Researcher: The target is 7,8-dihydroneopterin aldolase from Chitinophagia: MSIHNHMRISLNQVSFLGYHGMYAEEKKIGNNFIVDLYVDFTPAQNSITHLEHTVDYVTVFELVQKRMAIPTSLIETIVGDLADQILNEYSLVQEVYIKITKEKMPIKNFEGNISVALTKKRVV

The starting binder is a nanobody, numbered sequentially along its chain: QVQLQESGGGLVQAGGSLRLSCTASGRTFSDYAMGWFRQAPGKEREFVATVGQEGDGTDYADSVKGRFTISRDNAKNTVYLQMNSLKPEDTAVYYCAAYKAVLVGSTEPGAYWGQGTQVTVSS

The two are predicted to dock like this:
């Protein structure tokens, strides 16, 4: 029997106090950053009953939390680093998507936010 | 909670070198990313450098790239700033910072600061 399962595990709308940005004030005061992330993988077995059959989303969250603690000038650097770490740490993962949204912009009369997103795929 | 104590400041001639240390009290130093900031008289505090929890992920202000190196020794609960090719404009109080990512809504602070150490670079 040849059944191809494809599973996606997501972290949705995880909000951190982070200290990222080009300006020193941003690294001093901080800002709200929202992380949206998914990993796509083929489960190691058709019946998932143990953590090694899947991706442990608690450890993925902890990896994200650890990276978000490091004040970083460019959000692009953060998404790149996270994508690389996830692909390196989780051999089952075939694709990772990461979006980080910076809630406040130091732009006069701007009433929005900005986000940077990256999709990275394992090359076969 | 972490408390930070800077040391190693002093008077040095332009072109000289100085190494700052910041020692953390507390059992979870390795959970914190570390940084250095500086503030010259009459100026705003400015970013100098950061380093990740395991000595990775370094970043530097453009004004210090190539001259300053941040590093850490988690066994000693200490972060260092090696300052080479010092210039009079490097004169400032240097502050150590410790960062931990907290979820929005937490009562825990995301950042802790030391008291500062004076660096004076004479011509």

Modeller: All the structures and outcomes here are computed predictions, and none has been checked by experiment.

Researcher: Is predicted binding tighter or looser after Y99->V and L103->D in the binder's CDR3?

Modeller: Much looser, in the model. Y99 lies against target Y19 and P71 and hydrogen-bonds to the target backbone at K27, while L103 meets target F16 and F61. The candidate has no reliable placement. Shrinking a ring and putting a charge beside phenylalanines could both contribute.

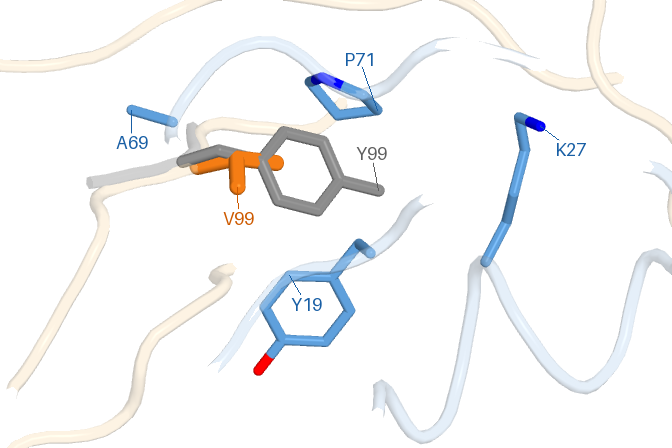
Binder Y99->V near target Y19, K27 and P71, with the old side chain gray, the new one orange and target residues blue. Throughout, dashed lines are the polar contacts of just the one model drawn; the text goes by what most predictions agree on, which may be fewer bonds.

Researcher: True or false: T50->A with Q53->L, in CDR2, strengthens predicted binding.

Modeller: False; it is predicted to weaken. A50 still touches target P71, and L53 target K66 and I70, but the hydrogen bonds to the P71 and K66 backbones disappear, as does binder E54's salt bridge to K66. Those polar losses together may be the cost.

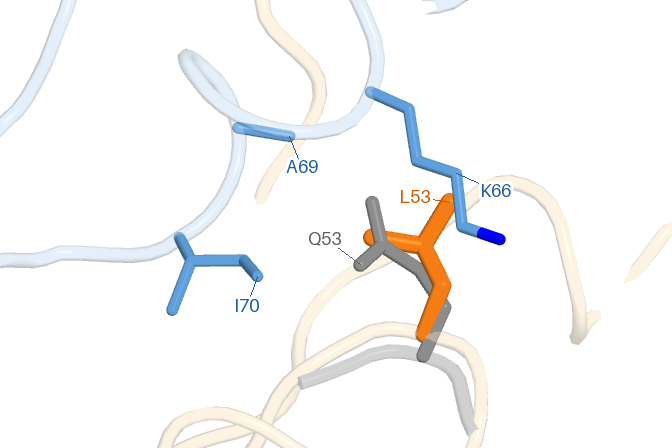
Binder Q53->L beside target K66, A69 and I70.

Researcher: What do A33->V in CDR1 and G57->N in CDR2 do to binding?

Modeller: They greatly weaken predicted binding. A33 touches target I70, and valine also reaches A69 and P71. N57 rests on I70, which glycine only grazes, while binder T50 loses contact with P71. Crowding is possible, but these contacts don't explain so large a drop.

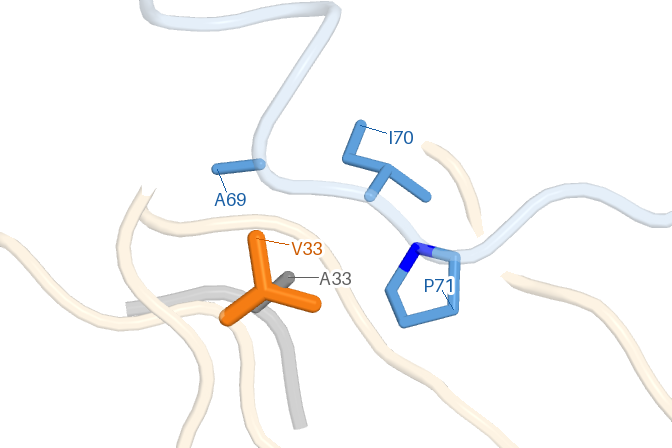
Binder A33->V beside target A69, I70 and P71.

Researcher: So if I introduce V102->S and L103->R in CDR3, does binding go down?

Modeller: Yes, it is expected to drop. S102 keeps the backbone hydrogen bond with target L17 but loses valine's packing there. R103 finds no lasting partner in place of target F16 and F61. Binder A101 and V104 also lose their backbone bonds to target Q65 and S15, and V104 leaves F16. This hydrophobic patch seems to prefer nonpolar side chains.

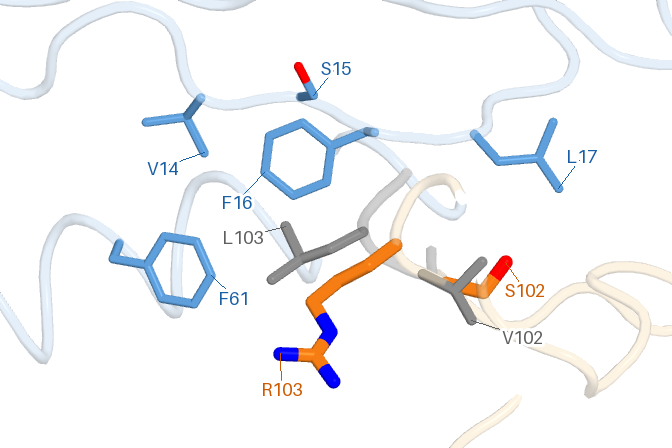
Binder V102->S and L103->R near target F16, L17 and F61.

Researcher: How's binding affected by G57->F in CDR2 and V102->L in CDR3?

Modeller: Positively, the model predicts, so this candidate replaces the starting design as the parent. Where glycine only brushes target I70, F57 lies against R67, I70, D81 and Q85. L102 retains valine's contacts with target L17. Binder D59 gains a hydrogen bond to the backbone of target S73, although binder A101 and V104 lose their backbone bonds to the target. The surface covered by the ring is a plausible benefit, but neither substitution is isolated.

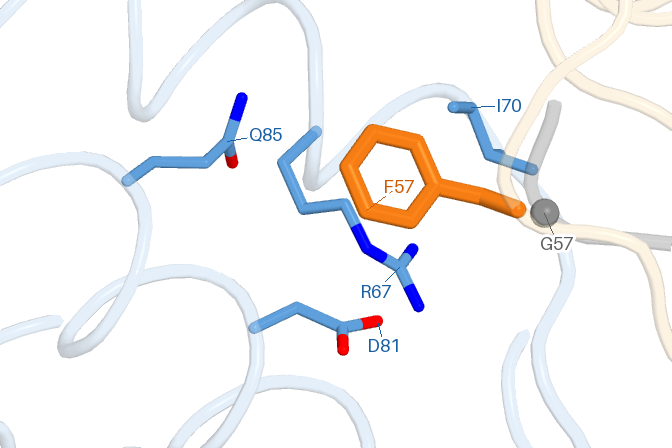
Binder G57->F beside target R67, I70, D81 and Q85.

Researcher: Tighter or looser after A33->H in CDR1 and Y99->K in CDR3?

Modeller: Far looser than the parent, by prediction, with no dependable binding arrangement. Histidine may be too large for alanine's place against target I70, and lysine lacks the flat ring that meets target Y19 and P71.

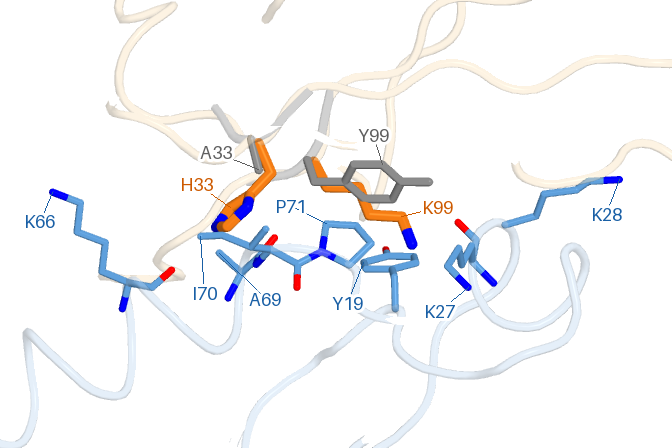
Binder Y99->K and A33->H, overlaid on the parent's pose, near target Y19, K27, I70 and P71.

Researcher: True or false: A33->Y with V104->L in CDR3 strengthens binding.

Modeller: False; modelled binding gets much weaker. In the parent, A33 touches target I70, and V104 target S15, F16 and N32. The candidate can't be placed with confidence. Every enlargement of A33 so far accompanies a large loss, which suggests limited room there.

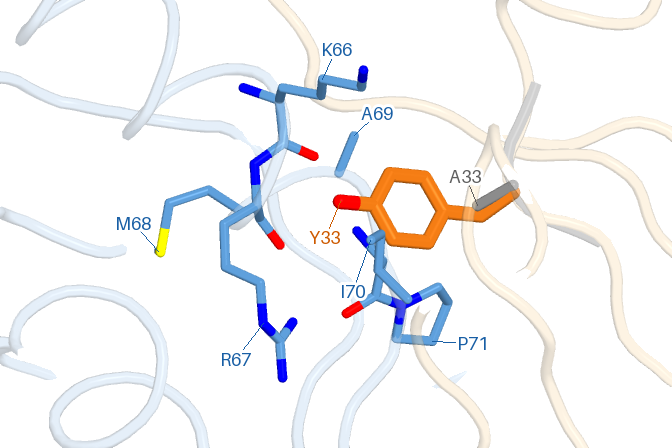
Binder A33->Y, superimposed on the parent's pose, near target A69, I70 and P71.

Researcher: What do G52->L and D59->S, both in CDR2, do to binding?

Modeller: They sharply weaken it in the prediction, leaving the complex's geometry uncertain. G52 just grazes target I70, and D59 hydrogen-bonds to the side chain and backbone of target S73. Leucine may not fit where glycine does, and serine may be too short to reach S73.

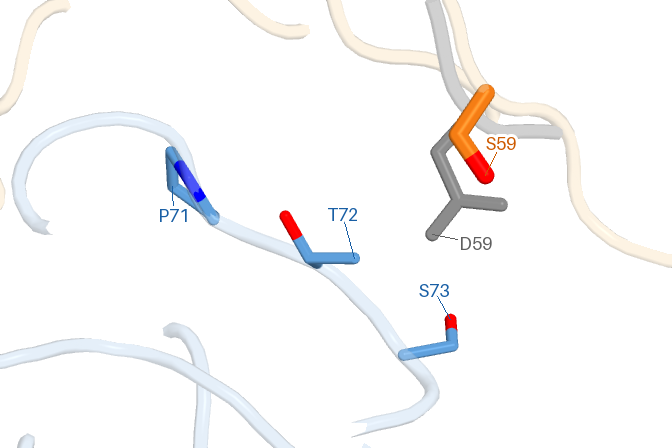
Binder D59->S, overlaid on the parent's pose, near target P71, T72 and S73.

Researcher: So if I introduce F57->Y and Y99->F, does binding go down?

Modeller: Yes, predicted binding drops steeply. Y57 keeps the ring's contacts with target R67, I70 and D81, and trades packing on Q85 for a hydrogen bond. F99 stays against target Y19 and P71 but has no hydroxyl to bond to K27. Binder T50 and D59 lose their hydrogen bonds to target P71 and S73, while binder A101 regains its bond to target Q65. Disturbance of CDR2 could explain the loss.

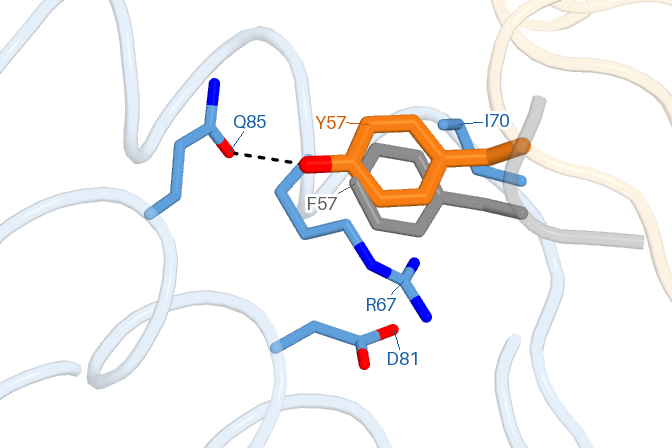
Binder F57->Y beside target R67, I70, D81 and Q85.

Researcher: How's binding affected by Y99->R and A111->L in CDR3?

Modeller: Very negatively, according to the model. Both original residues touch target Y19, and no trustworthy pose emerges once they are replaced. A flexible, charged arginine may be a poor stand-in for the ring at 99.

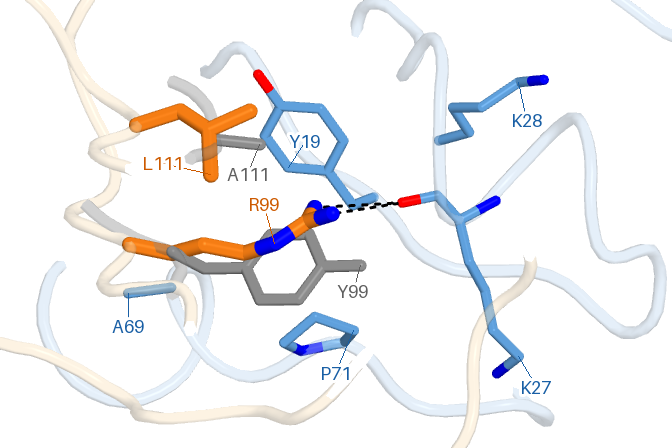
Binder Y99->R and A111->L near target Y19, K27, K28 and P71.

Researcher: Tighter or looser after Y99->F and V104->Y?

Modeller: Tighter, by prediction, and this becomes the parent. Y104 keeps valine's contacts with target S15, F16 and N32, adds L17 and N31, restores the backbone bond with S15 and hydrogen-bonds to the target's K104. F99 keeps its packing but loses the bond to target K27, and binder W113 leaves target K28. Broader coverage of the target's strands probably outweighs these losses. Since Y99->F is tolerated here, suspicion for its earlier setback shifts toward F57->Y.

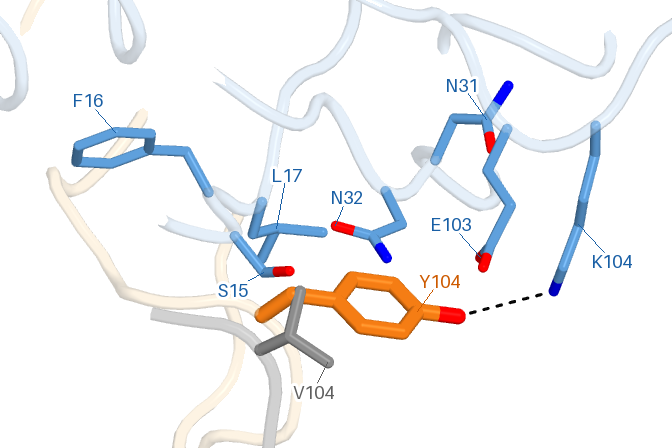
Binder V104->Y near target S15, F16, L17, N31, N32 and K104.

Researcher: True or false: A101->S with L102->F, in CDR3, strengthens binding.

Modeller: False; computed binding gets weaker. Position 101 trades packing on target Q65 for hydrogen bonds to L17 and Q65 and contact with A69. F102 keeps its backbone bond to target L17 but no longer nestles against it, and binder L103 loses target F16. Binder R45 and W113 gain contact with target K28, yet the lost hydrophobic fit appears to matter more.

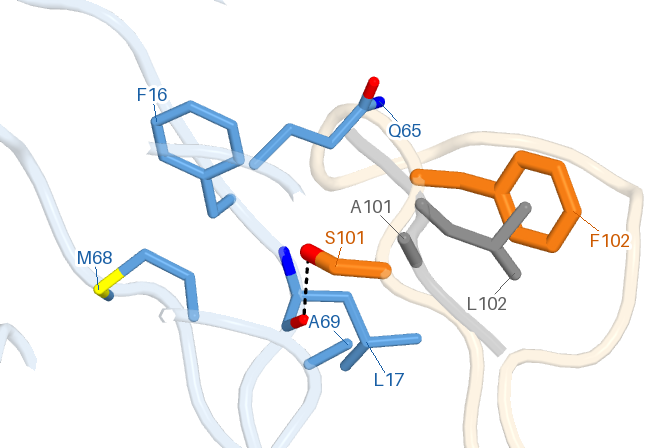
Binder A101->S and L102->F near target F16, L17, Q65 and A69.

Researcher: What do F99->W and L103->M do to binding?

Modeller: Nothing notable; predicted binding holds steady, and the parent stays. W99 keeps contact with target Y19 and P71 and adds a hydrogen bond to the K27 backbone. M103 meets target F16 and F61 as leucine does. Binder F37 and W113 pick up target A24 and K28, respectively. Preserving aromatic and hydrophobic character seems sufficient here.

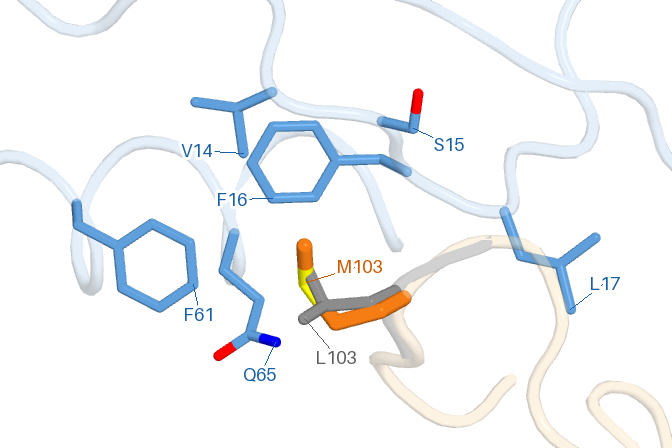
Binder L103->M near target F16, F61 and Q65.

Researcher: So if I introduce D59->E and A111->L, does binding go down?

Modeller: No, it is predicted to go up, making this the parent. The longer E59 keeps aspartate's hydrogen bonds to target S73 and adds packing against T72 and S73. L111 extends alanine's contact with target Y19 to K28, which binder framework residues F37, R45 and W113 now also engage. Extra reach at either position could help. The result also points toward Y99->R as the trouble in the earlier pairing with A111->L.

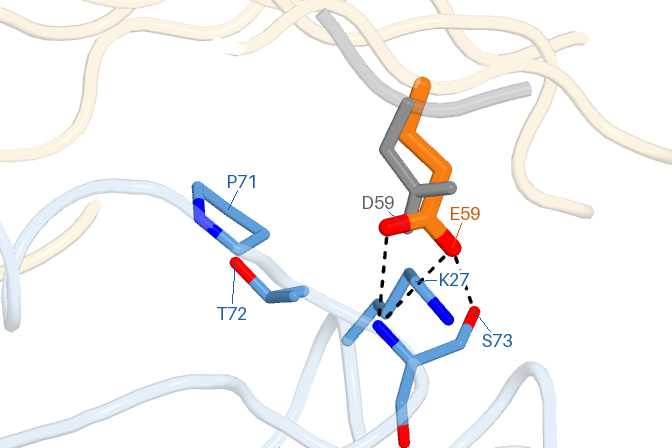
Binder D59->E near target K27, P71, T72 and S73.

Researcher: How's binding affected by T50->D and Y104->F?

Modeller: It isn't, really, in the model, so the parent stands. D50 touches target P71 as threonine does. F104 keeps the strand contacts but loses the hydrogen bond to target K104, and binder E44 no longer sits near the like-charged target E25. The ring at 104 probably matters more than its hydroxyl, though opposing effects could cancel.

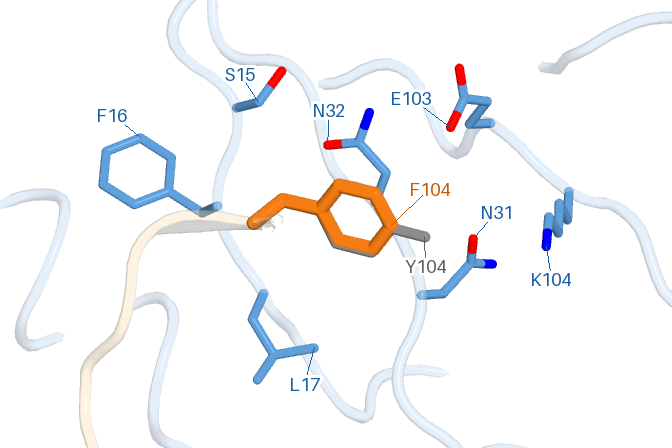
Binder Y104->F near target S15, F16, L17, N31, N32 and K104.

Researcher: Tighter or looser after G52->V and F57->Q?

Modeller: Much looser, the model predicts, and the binding mode is unresolved. Valine may crowd glycine's spot beside target I70, while glutamine removes the ring lying against target R67, I70, D81 and Q85.

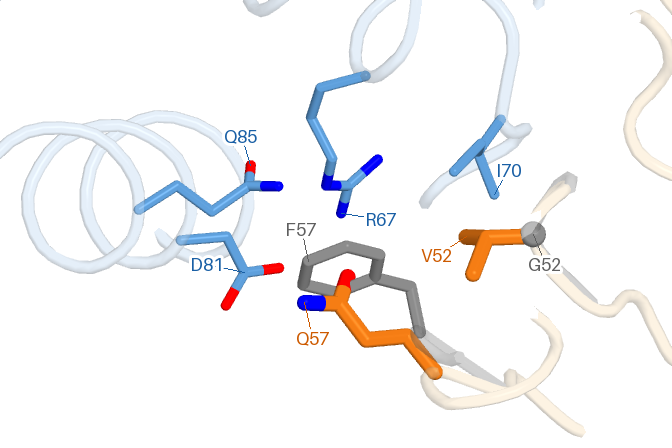
Binder F57->Q and G52->V, overlaid on the parent's pose, near target R67, I70, D81 and Q85.

Researcher: True or false: F99->T with L102->I strengthens binding.

Modeller: False; predicted binding is far weaker. T99 still touches target Y19 and P71 and adds a hydrogen bond to the A69 backbone. I102 retains leucine's contacts with target L17, and binder A101 gains target M68 and A69. The contacts don't account for the drop, although it fits the other losses of a ring at 99.

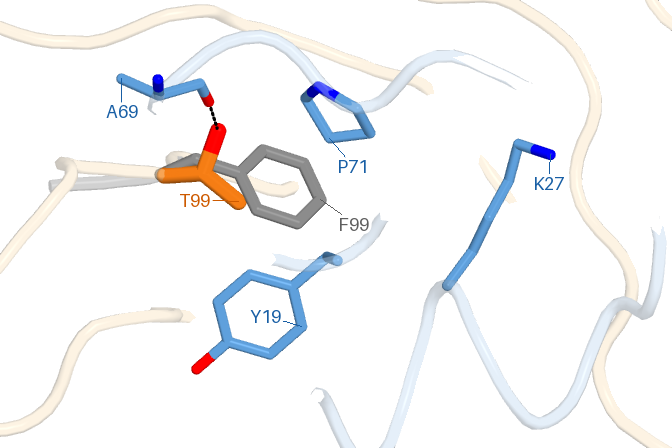
Binder F99->T near target Y19, K27, A69 and P71.

Researcher: Which design comes out best overall?

Modeller: The one carrying G57->F, D59->E, Y99->F, V102->L, V104->Y and A111->L. It is predicted to bind far better than the start, with a confidently modelled interface: QVQLQESGGGLVQAGGSLRLSCTASGRTFSDYAMGWFRQAPGKEREFVATVGQEGDFTEYADSVKGRFTISRDNAKNTVYLQMNSLKPEDTAVYYCAAFKALLYGSTEPGLYWGQGTQVTVSS

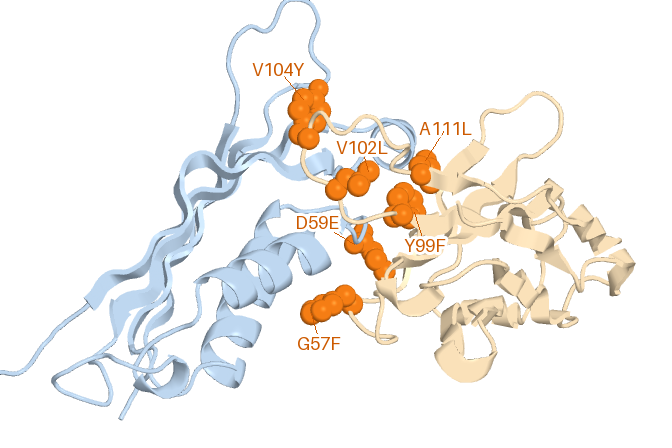
The final complex, with the target pale blue, the binder pale orange and side chains that differ from the start as orange spheres.

Researcher: What does this target want from a binder?

Modeller: The substitutions come in pairs, so preferences at single positions are inferences. In CDR3, the predictions favor an aromatic ring at 99 against target Y19 and P71, and another at 104 across the target's strands around S15 to L17, N31 and N32. They favor leucine at 102 on target L17, leucine or methionine at 103 on target F16 and F61, and leucine at 111 against target Y19 and K28.

In CDR2, they favor phenylalanine at 57 by target R67 and I70, glutamate at 59 reaching target S73, and keeping the polar contacts of Q53 and E54 with target K66.

They disfavor enlarging binder A33 or G52, removing the ring at 99, placing a charge at 103, or putting a polar side chain at 57, even tyrosine. Added hydrogen bonds do not appear to make up for lost hydrophobic fit.